Q: The target is the LexA repressor DNA-binding domain-containing protein from Pseudomonas.

Target sequence: MQMQTKNELTPVQAETLAFIAEYRKKNGYSATVAEMAKAADVNGNAISGRITTMIKKGAITKTPGIARSIRPVLR

Starting nanobody sequence: EVQLVESGGGLVQPGGSLTLSCAASGFISSRSRMAWYRQAPGKKRELVAGIMANGFIFYMDSVKGRFTISRDNAKNSVYLQMNSLRAEDTAVYYCATSQNSSWDDPAVWGQGTLVTVSS

Structure prediction before any mutation:
Amino acid sequence: MQMQTKNELTPVQAETLAFIAEYRKKNGYSATVAEMAKAADVNGNAISGRITTMIKKGAITKTPGIARSIRPVLR
Amino acid sequence: EVQLVESGGGLVQPGGSLTLSCAASGFISSRSRMAWYRQAPGKKRELVAGIMANGFIFYMDSVKGRFTISRDNAKNSVYLQMNSLRAEDTAVYYCATSQNSSWDDPAVWGQGTLVTVSS
């Protein structure tokens, strides 16, 4: 039995997704990990781990080696 | 140490307005992340809107343009102005916060305030 699906985000992950989406709407480009860490007042390692988990859950994606490429997965 | 108390919920007609308040008892940093969630009967709790530690504000698409979040640091309070209310907005509304910047700190939640939108 699967205990978790792609759409089951924790509260902080859901807030991070909302931040990622809104940042792109307001600025026209994606936030960096550093900008996310500053906005959430956490260290960058915490954001990097969160991003990795959120990619595994299918909520966001990134293009390896490309700056500012973290973005919501559109169905 | 910090407790959150939501207030302002009630019964309102479709198209109406309501202001929710979230008061913190105890010290809460102006850098604390604050968010509103809601849970409708039979559904999972869902994010509505929030203020990040740096003051950045976001809204979920379902409420954008109708709801406005604001913060009054002098009163240790966060508000959710809800306009153009619809039946689908019926839910128990919760505010939540984090008191520090640790990656794993649990959110502090209020007990909720009920909003019912019914004709």

A: The structures and binding effects here are all model predictions, and experiments might show something different.

Q: With each chain numbered sequentially, what does F56->L in the binder's CDR2 do?

A: It is predicted to bind far worse. In the parent, the best design so far, F56 rests against the target's helical residues F19, E22, Y23 and K26. With leucine, the model cannot place the binder reliably. Leucine is still hydrophobic, so the size or flat face of the ring may be what matters.

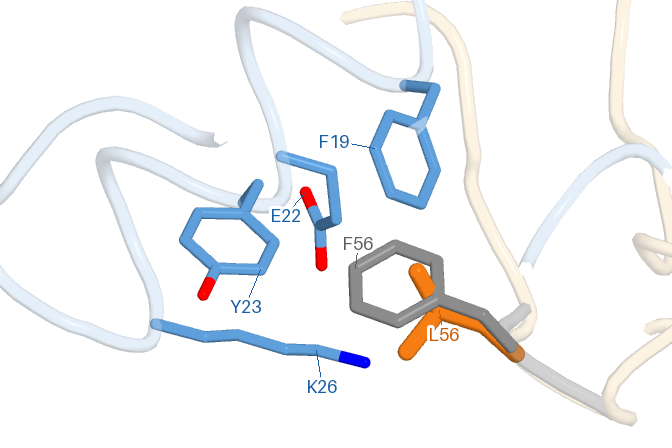
F56->L is shown with the old side chain in gray, the new one in orange, and target residues F19, E22, Y23 and K26 in blue. In every panel, a dashed line is a polar contact in that particular model; the text goes by what most predictions agree on, which may be fewer bonds.

Q: What about a polar side chain there, F56->Q?

A: That candidate comes out far behind in the prediction, with no dependable binding arrangement. Glutamine's flexible amide is probably a poor replacement for a ring lying against the target's aromatic F19 and Y23.

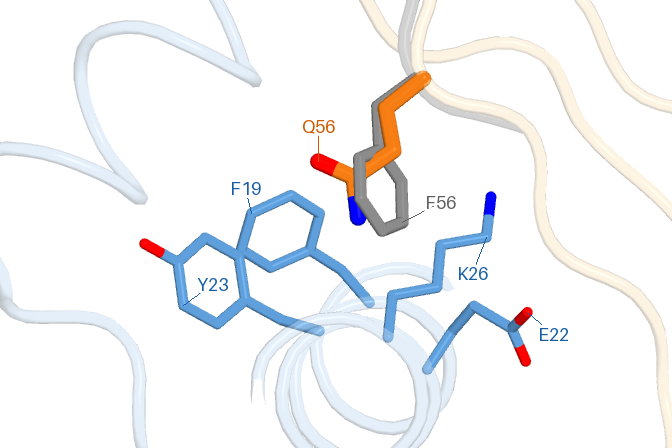
F56->Q is overlaid on the parent's pose beside target residues F19, E22, Y23 and K26.

Q: And F56->I?

A: Isoleucine is predicted to impair binding severely, and the binder's position is again uncertain. It is nonpolar but branches close to the backbone, and likely cannot span the stretch of target helix that phenylalanine covers.

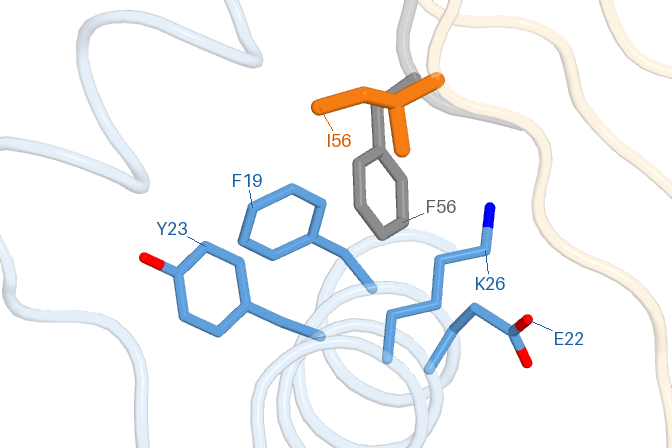
F56->I is placed on the parent's pose, with target residues F19, E22, Y23 and K26.

Q: How does R33->P, in the binder's CDR1, fare?

A: By the model, it is far less likely to bind. The parent's R33 forms a salt bridge with target E15, whereas the proline candidate has no reliable pose. Proline removes the positive charge and constrains the backbone, and either could contribute.

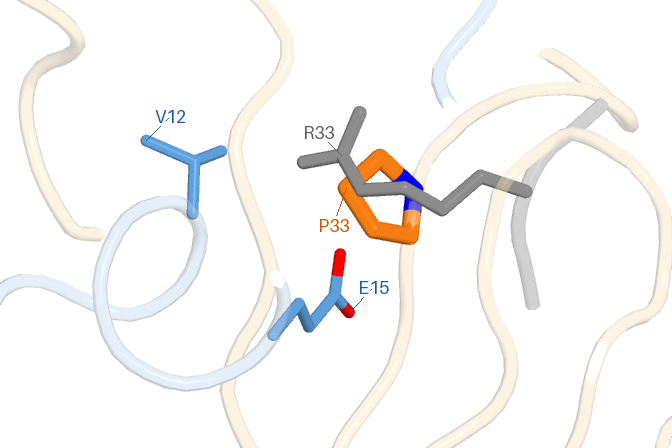
R33->P appears with target residues V12 and E15.

Q: What happens with R33->E?

A: This also falls far behind the parent in the prediction, and no clear docking emerges. The substitution puts a negative charge where arginine pairs with target E15, so an attraction plausibly becomes a repulsion.

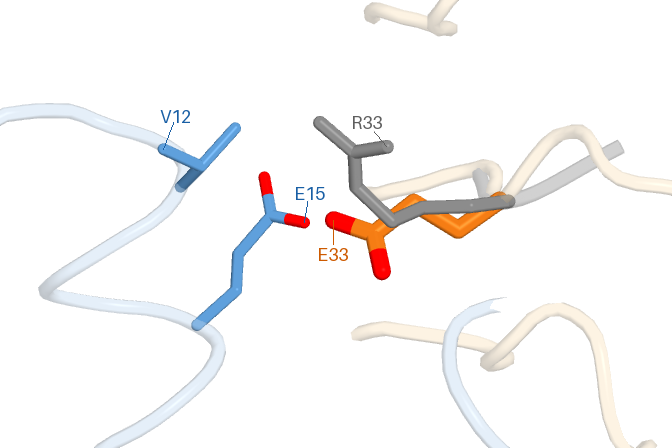
R33->E is superimposed on the parent's pose near target residues V12 and E15.

Q: Back in CDR2, what does M52->L do?

A: It is predicted to bind worse. The binder's M52 nestles against target F19, A39 and A40, and with leucine the model is unsure how the chains meet. Both side chains are hydrophobic, but slender, flexible methionine may fit this spot in a way that forked leucine cannot.

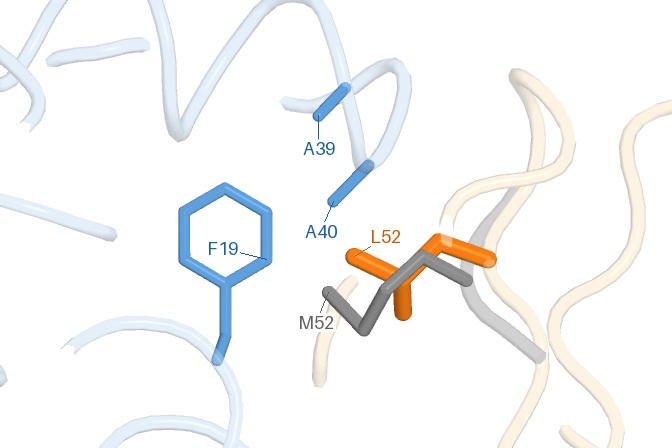
M52->L is shown among target residues F19, A39 and A40.

Q: And next door, A53->Y?

A: Tyrosine comes out behind in the prediction. The parent's A53 makes a backbone-to-backbone hydrogen bond with target A39 and touches A40 and D41. Tyrosine keeps all of that and also leans on A39, while binder D105 gains a contact with target V12. These contacts do not explain the setback, but they show that touching more of the target need not help.

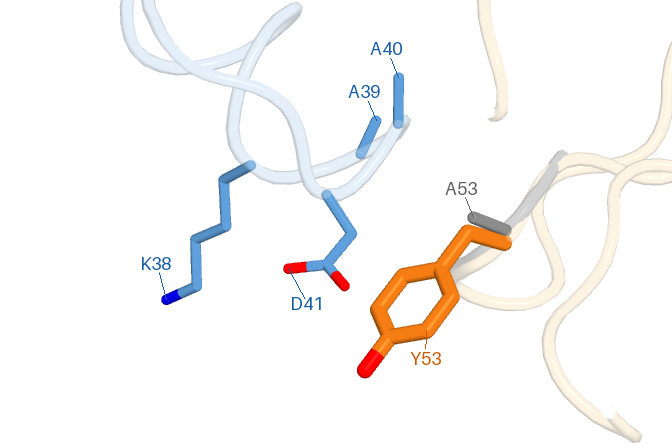
A53->Y is drawn beside target residues K38, A39, A40 and D41.

Q: What is the result for M52->S?

A: Serine is predicted to impair binding greatly, and the complex has no trustworthy arrangement. Short and polar, it would probably leave empty the space that methionine fills against target F19, A39 and A40. That fits a larger penalty than for leucine, which at least keeps nonpolar bulk.

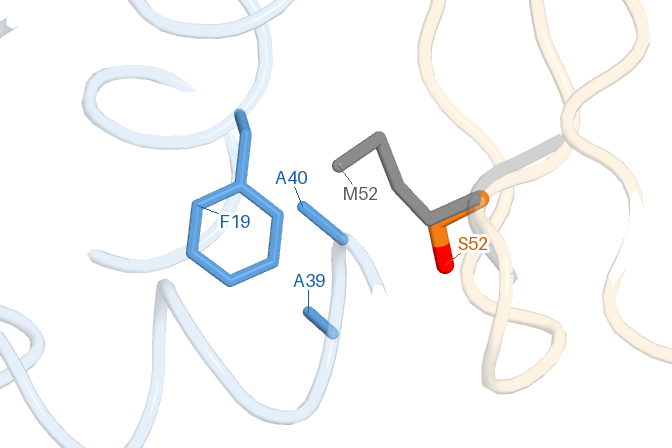
M52->S is overlaid on the parent's pose with target residues F19, A39 and A40.

Q: How about S102->G, in the binder's CDR3?

A: This candidate is predicted to bind better, and it becomes the parent. Neither serine nor glycine has a consistent contact with the target, so contacts offer no explanation. Glycine allows backbone angles that other residues disfavor, which might help the loop settle.

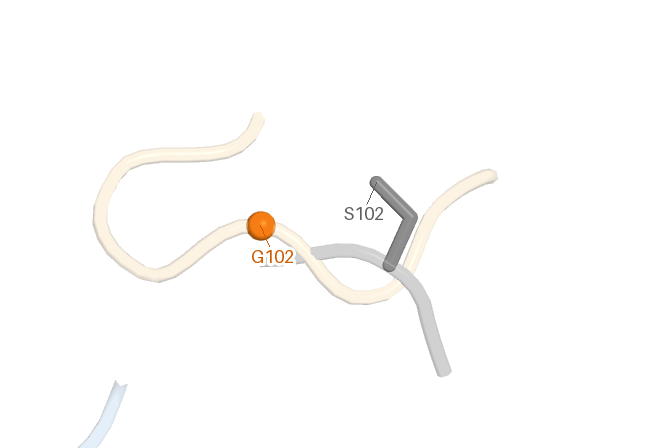
S102->G is shown with no target residue near enough to draw.

Q: With G102 in place, what does M52->Y do?

A: It comes out far behind in the prediction. Tyrosine keeps methionine's contacts with target F19, A39 and A40 and adds a hydrogen bond to the backbone of target E15. However, binder A53 loses its contacts with target A40 and D41, and binder N54 loses its backbone hydrogen bond with target A39. The bulky ring seems to fit only by displacing its CDR2 neighbors.

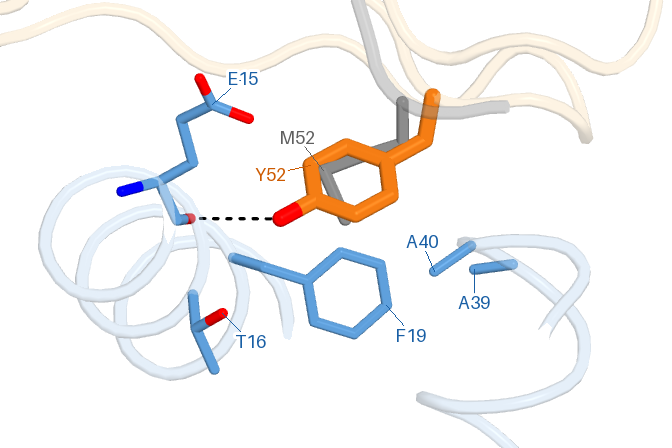
M52->Y appears with target residues E15, T16, F19, A39 and A40.

Q: What about F56->N?

A: The model makes this candidate much less likely to bind and finds no convincing placement for it. Asparagine is small and polar, so it presumably cannot replace the ring's broad contact with target F19, E22, Y23 and K26.

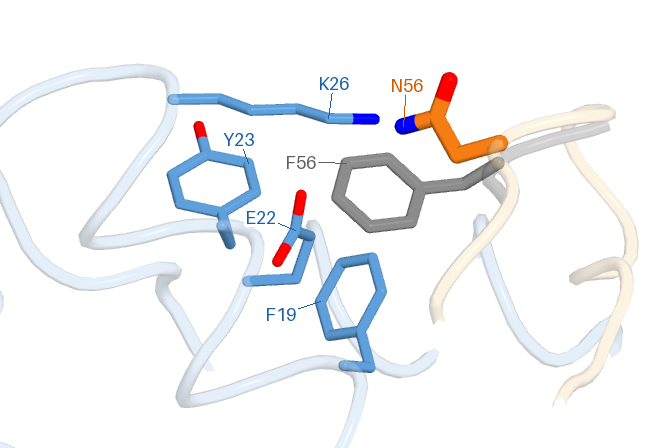
F56->N is set on the parent's pose beside target residues F19, E22, Y23 and K26.

Q: And N54->D, also in CDR2?

A: Aspartate is predicted to improve binding, so it joins G102 in the new parent. Both residues lie against target A39 and make the same backbone-to-backbone hydrogen bond with it. Since the shape is nearly unchanged, the added negative charge may suit the surroundings, but no new contact accounts for the gain.

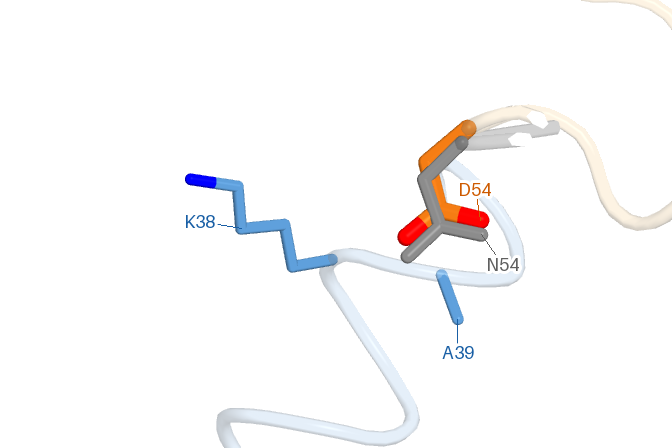
N54->D is shown next to target residues K38 and A39.

Q: How does R33->M fare on that parent?

A: Predicted binding is far worse. In this parent, R33 lies against target V12 and E15 as well as forming the salt bridge with E15. Methionine offers a long, uncharged side chain, and the model no longer settles on a pose. Together with proline and glutamate, this suggests that the position needs positive charge as well as reach.

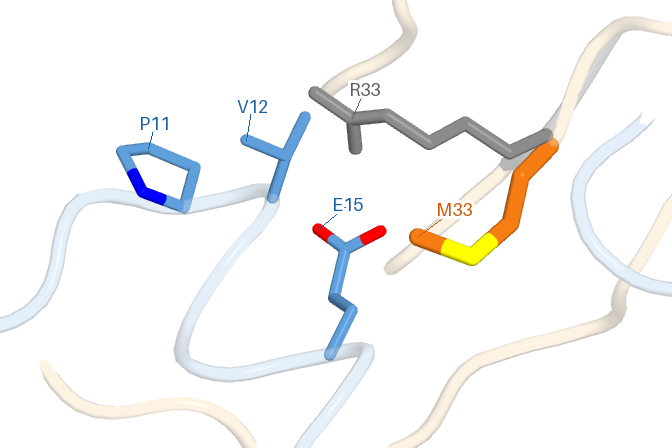
R33->M is superimposed on the parent's pose with target residues P11, V12 and E15.

Q: What does W103->G do in CDR3?

A: It comes out about level in the prediction, so the parent stays. There, W103 rests on target G49, while glycine instead makes a hydrogen bond from its backbone to target R50. The new bond may offset the lost ring, or the tryptophan may contribute little to begin with.

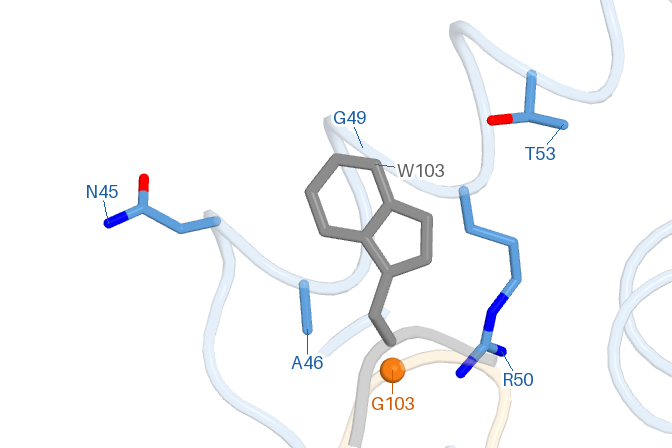
W103->G is drawn with target residues N45, A46, G49, R50 and T53.

Q: And the CDR3 pair W103->G + A107->T?

A: The pair comes out ahead in the prediction, and both substitutions pass into the parent. Binder position 103 trades its contact with target G49 for a faint brush with V42 and A46, and binder D104 loses a hydrogen bond to target Q13. T107 sits against target P11, as alanine does in the previous parent.

Because W103->G alone makes little difference, adding A107->T appears to tip the balance, perhaps because threonine fits more fully against the proline ring. Whether it would help without G103 is unknown.

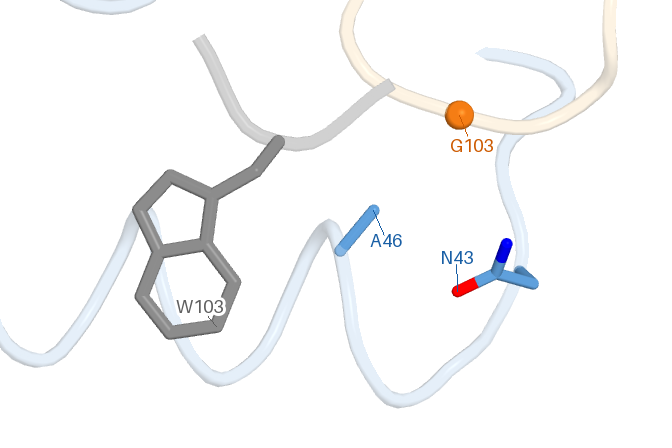
W103->G is shown with the previous binder overlaid on the new pose, near target residues N43 and A46.

Q: What does F56->L do in this background?

A: Once again it is predicted to bind far worse, though this time there is a pose to examine. Leucine keeps contact with target F19 and E22 but no longer reaches Y23 or K26. Elsewhere, binder Y37 stops resting against target E15, binder F58 loses target E22, and the salt bridge from binder D61 to target K25 disappears. The ring thus seems to help seat the surrounding interface too.

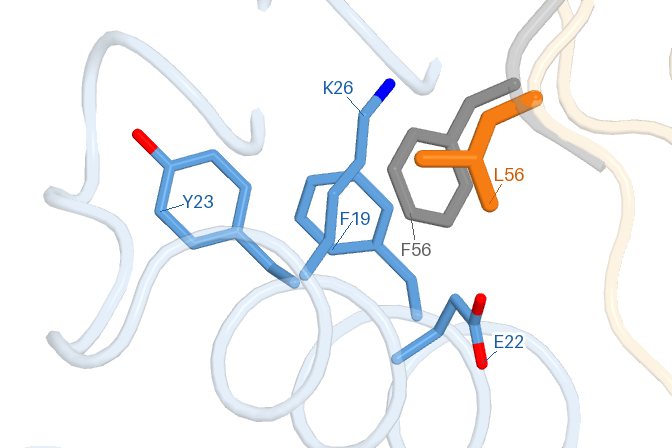
F56->L appears beside target residues F19, E22, Y23 and K26.

Q: Which design stands best overall?

A: The one carrying N54->D + S102->G + W103->G + A107->T. It is predicted to bind far better than the starting nanobody, and the model is confident about its interface.

Its sequence: EVQLVESGGGLVQPGGSLTLSCAASGFISSRSRMAWYRQAPGKKRELVAGIMADGFIFYMDSVKGRFTISRDNAKNSVYLQMNSLRAEDTAVYYCATSQNSGGDDPTVWGQGTLVTVSS

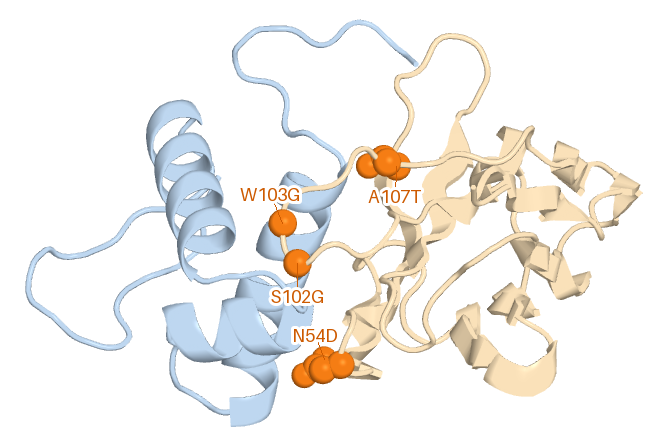
The whole final complex is shown with the target in pale blue, the binder in pale orange, and side chains that differ from the start as orange spheres.

Q: What does this target want from a binder?

A: The predictions favor keeping three binder side chains. Position 56 wants phenylalanine's aromatic ring against target F19, E22, Y23 and K26. Position 33 wants arginine's long, positive side chain paired with target E15. Position 52 wants methionine's flexible, nonpolar chain against target F19, A39 and A40.

Beside these, the backbones of binder residues 53 and 54 hydrogen-bond to target A39, with alanine favored over tyrosine at 53 and aspartate over asparagine at 54. In CDR3, the predictions favor glycine at 102, and glycine at 103 together with threonine at 107.

The modelled interface also includes binder Y37, L47, F58 and W109 along the target's helical surface from P11 to E22. Salt bridges join binder R31, D61, K64 and D104 to target D41, K25, E22 and R50, respectively. No candidate varies these binder positions, so their importance is inferred only from the structure.

The predictions argue against aliphatic or amide side chains at 56, removing or reversing the charge at 33, and branched, tiny or bulky aromatic replacements at 52. They favor preserving the close fit of CDR2 over enlarging its side chains for extra contacts.